Scientist: The target is a bacterial DUF2867 domain-containing protein: MEHLSYIDEHAIRIDAPRGRVWEGLQGYVDAFLRSAEHSALGGLLGAHPRAGFAVDGVEPEHRLSLAGQHHFSRYELVFELGETRDGGTQLRAQTYADFPGLRGRLYRALVIGTRGHVLATNHILRSVKRQALGSRQR

The starting nanobody is: EVQLVESGGGLVQTGDSLRLSCAASGSIDDVVAEAWFRQAPGKQRELVARVTDEGRTRYADFAKVRFTISRDTAKQTVYLQMSSLRPEDTAVYYCAVFTYGRNYWGQGTQVTVSS

Colleague: All structures and binding outcomes here are computed predictions, not measurements.

Scientist: What does N103K do in the binder's CDR3?

Colleague: N103 only grazes target D8, E9 and H10. With lysine, predicted affinity is about the same, so the baseline stays. K103 forms a salt bridge with D8 and a hydrogen bond to the E9 backbone, but the binder shifts and loses other contacts, which may cancel the gain.

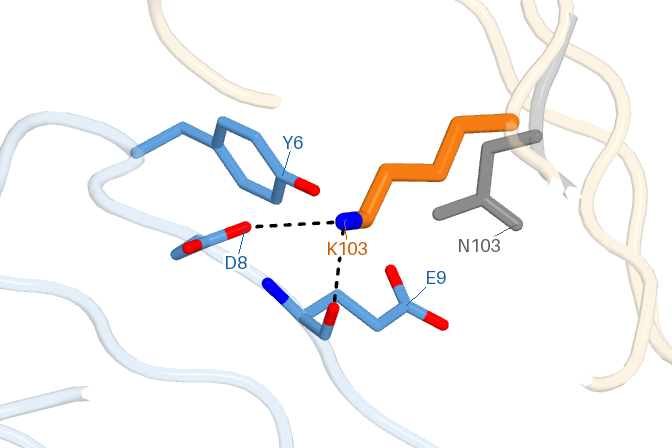
N103K beside target Y6, D8 and E9, with the old side chain gray, the new one orange and target residues blue. Throughout, dashed lines are the polar contacts of just the one model drawn; the text counts only contacts that most of the models share.

Scientist: And V32L with A33Q, in CDR1?

Colleague: V32 rests against target A11 and hydrogen-bonds through its backbone to R92, while A33 touches E9. The variant is predicted to bind far worse and has no reliable placement. Larger side chains may crowd these strands, though neither mutation can be blamed alone.

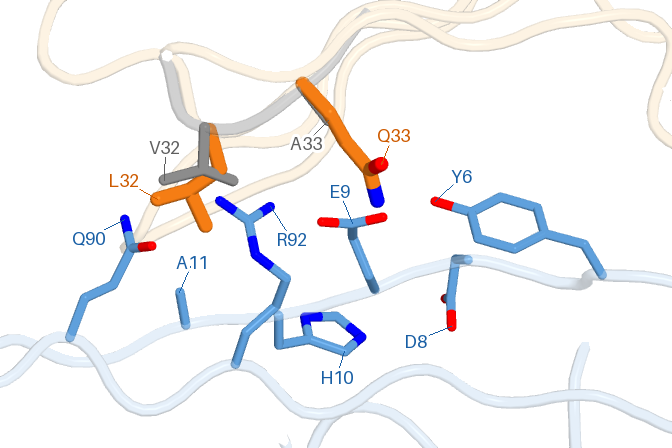
V32L and A33Q near target E9, A11 and R92.

Scientist: What about R58H in CDR2 with Y100R in CDR3?

Colleague: R58 lies against target Y96 and hydrogen-bonds to it, close to the like-charged R63. Y100 covers target A11, I12, R13 and Q90, hydrogen-bonding to Q90. Predicted affinity falls sharply, with no dependable pose. One possible cause is replacing a well-packed ring with a positive charge beside R13.

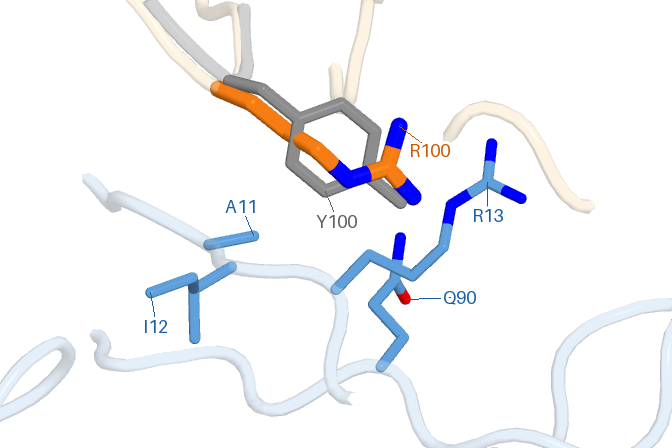
Y100R with target A11, I12, R13 and Q90.

Scientist: How does D53Y fare in CDR2?

Colleague: D53 makes a salt bridge with target R92. This variant is predicted to bind better and becomes the baseline. Y53 leans on target Q90, and the pose shifts so that framework R45 bonds backbone to backbone with target Y6. The ring's packing and the new seating apparently outweigh the lost charge pair.

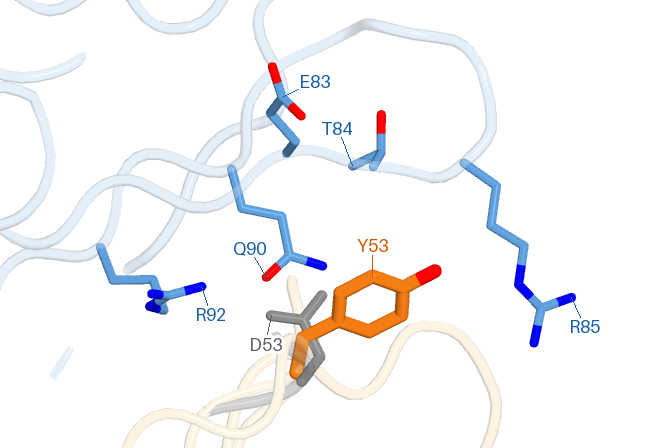
D53Y near target T84, Q90 and R92.

Scientist: What happens with R58L?

Colleague: R58 now pairs with target E80 and hydrogen-bonds to Q94 and Y96. Leucine is far inferior by the score. It touches target Y6 instead, and the backbone bond from binder R45 disappears. This patch probably needs a polar partner, and leucine's side chain cannot hydrogen-bond.

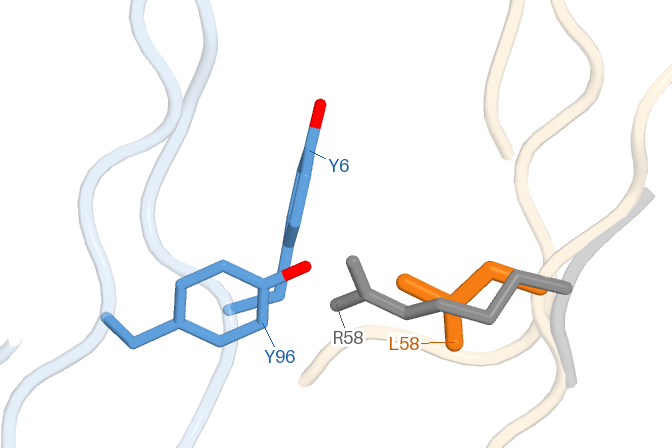
R58L with target Y6 and Y96.

Scientist: And V32T?

Colleague: V32 sits against target A11, Q90 and R92. Predicted affinity rises, and T32 is carried forward. It keeps the same neighbours, while binder R58 trades its bonds to Q94 and Y96 for a salt bridge with target E59. A valine-sized side chain with a hydroxyl may suit these partly polar surroundings, but the contacts don't settle it.

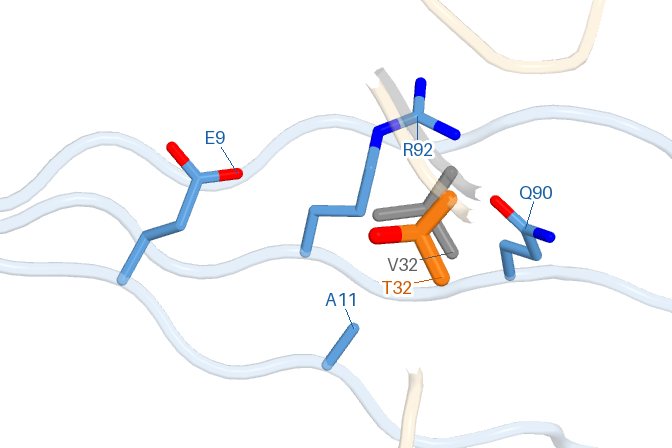
V32T among target A11, Q90 and R92.

Scientist: What does T52S do in CDR2?

Colleague: T52 rests on target R92. The score hardly moves, so threonine stays. Serine only brushes R92, while binder R58 returns from target E59 to E80, Q94 and Y96. The methyl group seems to matter little, or the rearrangement compensates.

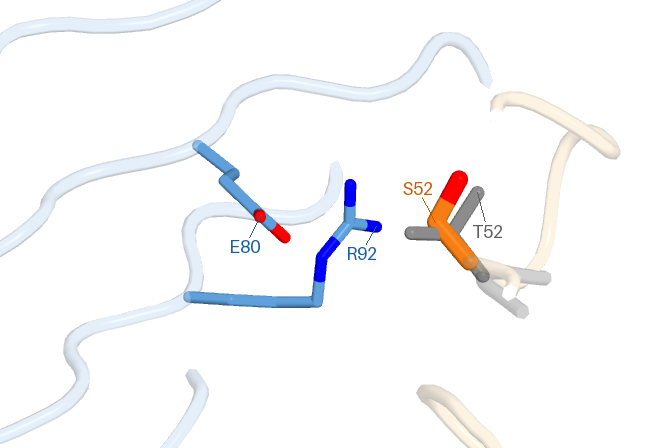
T52S beside target E80 and R92.

Scientist: How about Y53S with E54S, in the same loop?

Colleague: Y53 lies against target T84 and Q90, and E54 touches G82 and forms a salt bridge with R92. Predicted affinity drops steeply. The pose shifts, S53 scarcely reaches Q90 and R92, and S54 makes no lasting contact. Losing the ring, the charge or both could explain it.

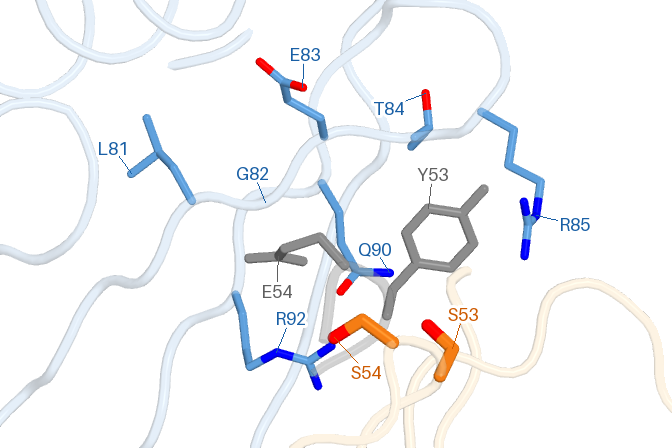
Y53S and E54S near target G82, T84, Q90 and R92.

Scientist: And R56M with R58Q, also in CDR2?

Colleague: Both arginines pair with target E59. R56 also touches H62, and R58 lies against the positive R63. The variant is superior by the score, and both mutations join the baseline. Q58 hydrogen-bonds to target Q94 and Y96, while M56 just grazes E80. Glutamine plausibly offers polar bonding without repulsion from R63, though its effect can't be separated from methionine's.

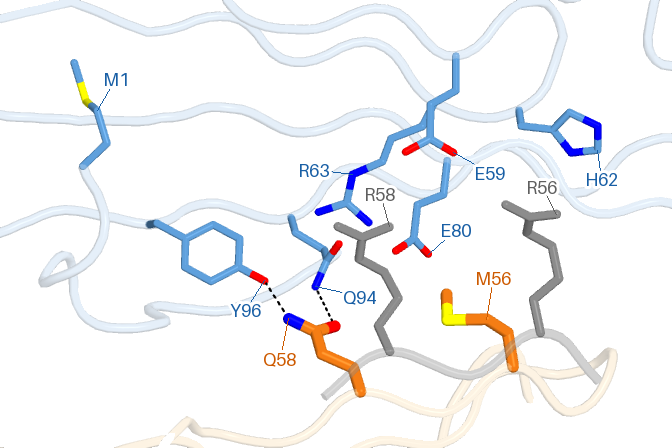
R56M and R58Q with target E59, H62, R63, E80, Q94 and Y96.

Scientist: What comes of F98N in CDR3?

Colleague: F98 contacts target Y6 and E9. The variant is predicted to bind about as well, and the baseline keeps phenylalanine. N98 retains only the E9 contact, suggesting that the ring's contact with Y6 contributes little.

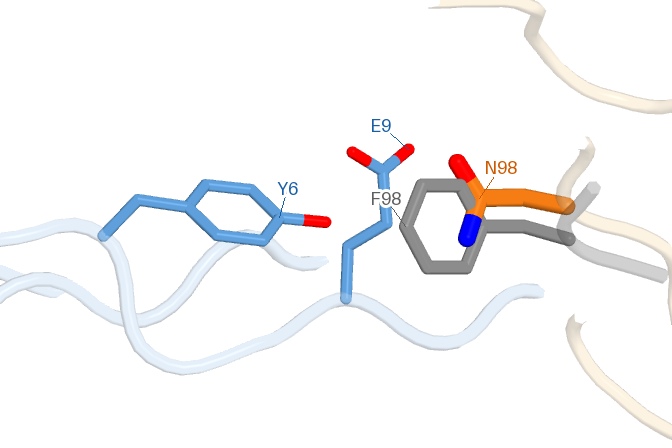
F98N beside target Y6 and E9.

Scientist: What about T52R with Y100H?

Colleague: T52 touches target R92, and Y100 spans A11 to R13 and bonds to Q90. This pair is far inferior by the score, and its placement is too uncertain to read contacts from. Arginine may repel R92, and the smaller histidine may cover the strand poorly.

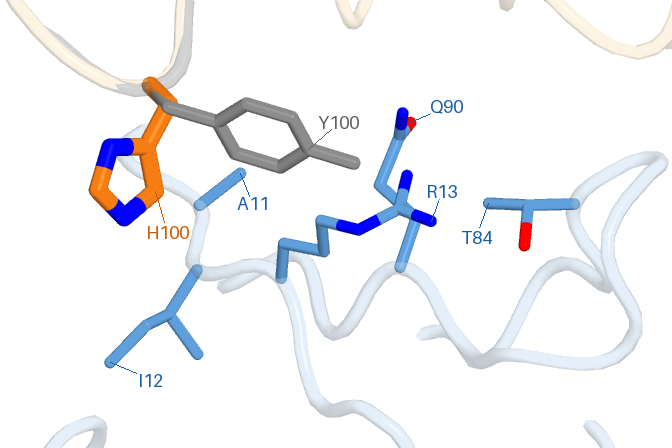
Y100H with target A11, I12, R13 and Q90.

Scientist: And R50K with E54R, in CDR2?

Colleague: R50 forms salt bridges with target E9 and E80 and touches Q94, while E54 pairs with R92. Predicted affinity falls a long way, and no trustworthy pose emerges. Lysine may fail to span both acids, and the charge reversal at 54 would likely oppose R92.

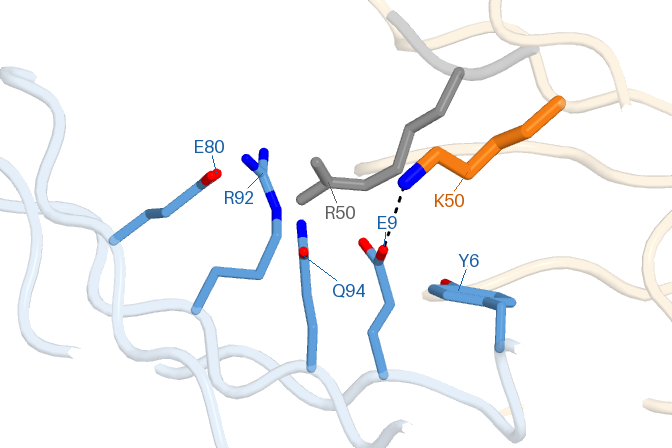
R50K among target E9, E80, R92 and Q94.

Scientist: How does V31N in CDR1 fare with Y53A?

Colleague: V31 only skims target Q90, whereas Y53 presses on T84 and Q90. The variant is predicted to bind much worse. N31 finds no steady partner, and A53 hardly reaches Q90 or R92. The missing ring is the likelier cause, since V31 makes so little contact, but the mutations aren't separated.

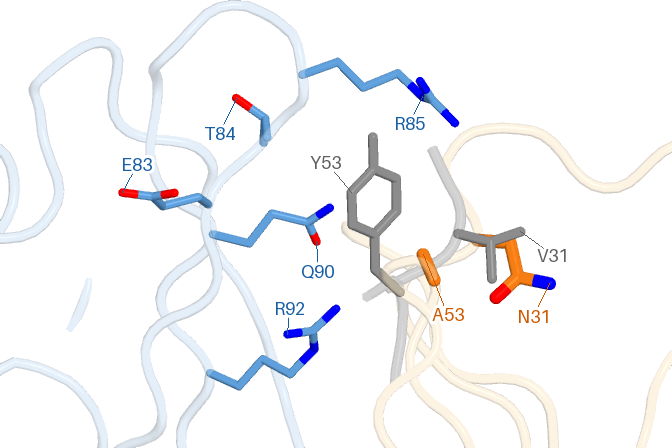
V31N and Y53A near target T84, Q90 and R92.

Scientist: What about Q58L with Y100R?

Colleague: Q58 hydrogen-bonds to target Q94 and Y96, and Y100 still covers A11 to R13 and Q90. There is a large fall in predicted affinity, with no reliable pose. Leucine would forfeit those hydrogen bonds and arginine would bring like charge to R13, so both may contribute.

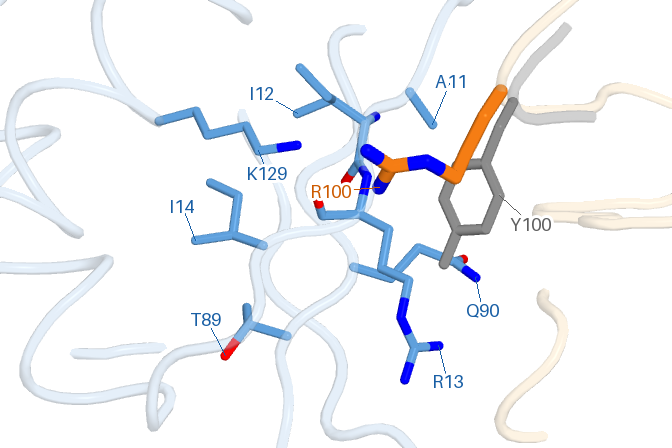
Y100R beside target A11, I12, R13 and Q90.

Scientist: And T52F?

Colleague: T52 sits against target R92. Phenylalanine is far inferior by the score. It still touches R92, but binder R50 loses its salt bridge to target E80 and its contact with Q94. The bulky ring probably disturbs that neighbouring network.

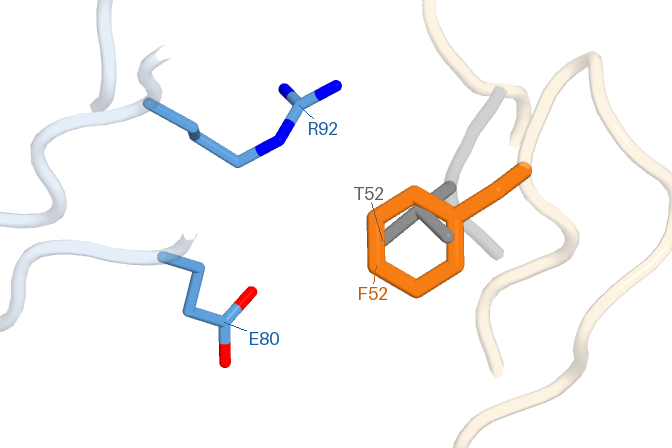
T52F with target E80 and R92.

Scientist: Which design is best overall?

Colleague: The one carrying V32T, D53Y, R56M and R58Q. It is predicted to bind far better than the start, with moderate confidence in the modelled interface. Its sequence is: EVQLVESGGGLVQTGDSLRLSCAASGSIDDVTAEAWFRQAPGKQRELVARVTYEGMTQYADFAKVRFTISRDTAKQTVYLQMSSLRPEDTAVYYCAVFTYGRNYWGQGTQVTVSS

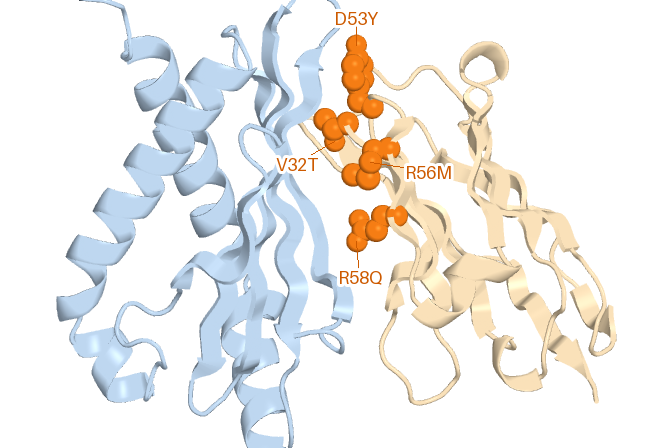
The whole final complex, with the target pale blue, the binder pale orange and side chains that differ from the start as orange spheres.

Scientist: So what does this target want from a binder?

Colleague: The predictions favor aromatic rings against its strands: binder Y53 on target T84 and Q90, and binder Y100 across A11, I12, R13 and Q90. They also favor matched charges, with binder R50 meeting target E9 and E80, and binder E54 meeting R92. The evidence for positions 50, 54 and 100 comes only from paired mutations.

Binder position 58 appears to need a polar side chain, such as glutamine facing target Q94 and Y96, while 32 and 52 suit small ones like threonine. Framework F37 and L47 rest on target Y6, and positions 98 and 103 tolerate the changes tried. The predictions argue against leucine at 58 and bulk at 52 and, less directly, against enlarging 32 and 33 together, removing either tyrosine, or adding positive charge beside target R13 or R92.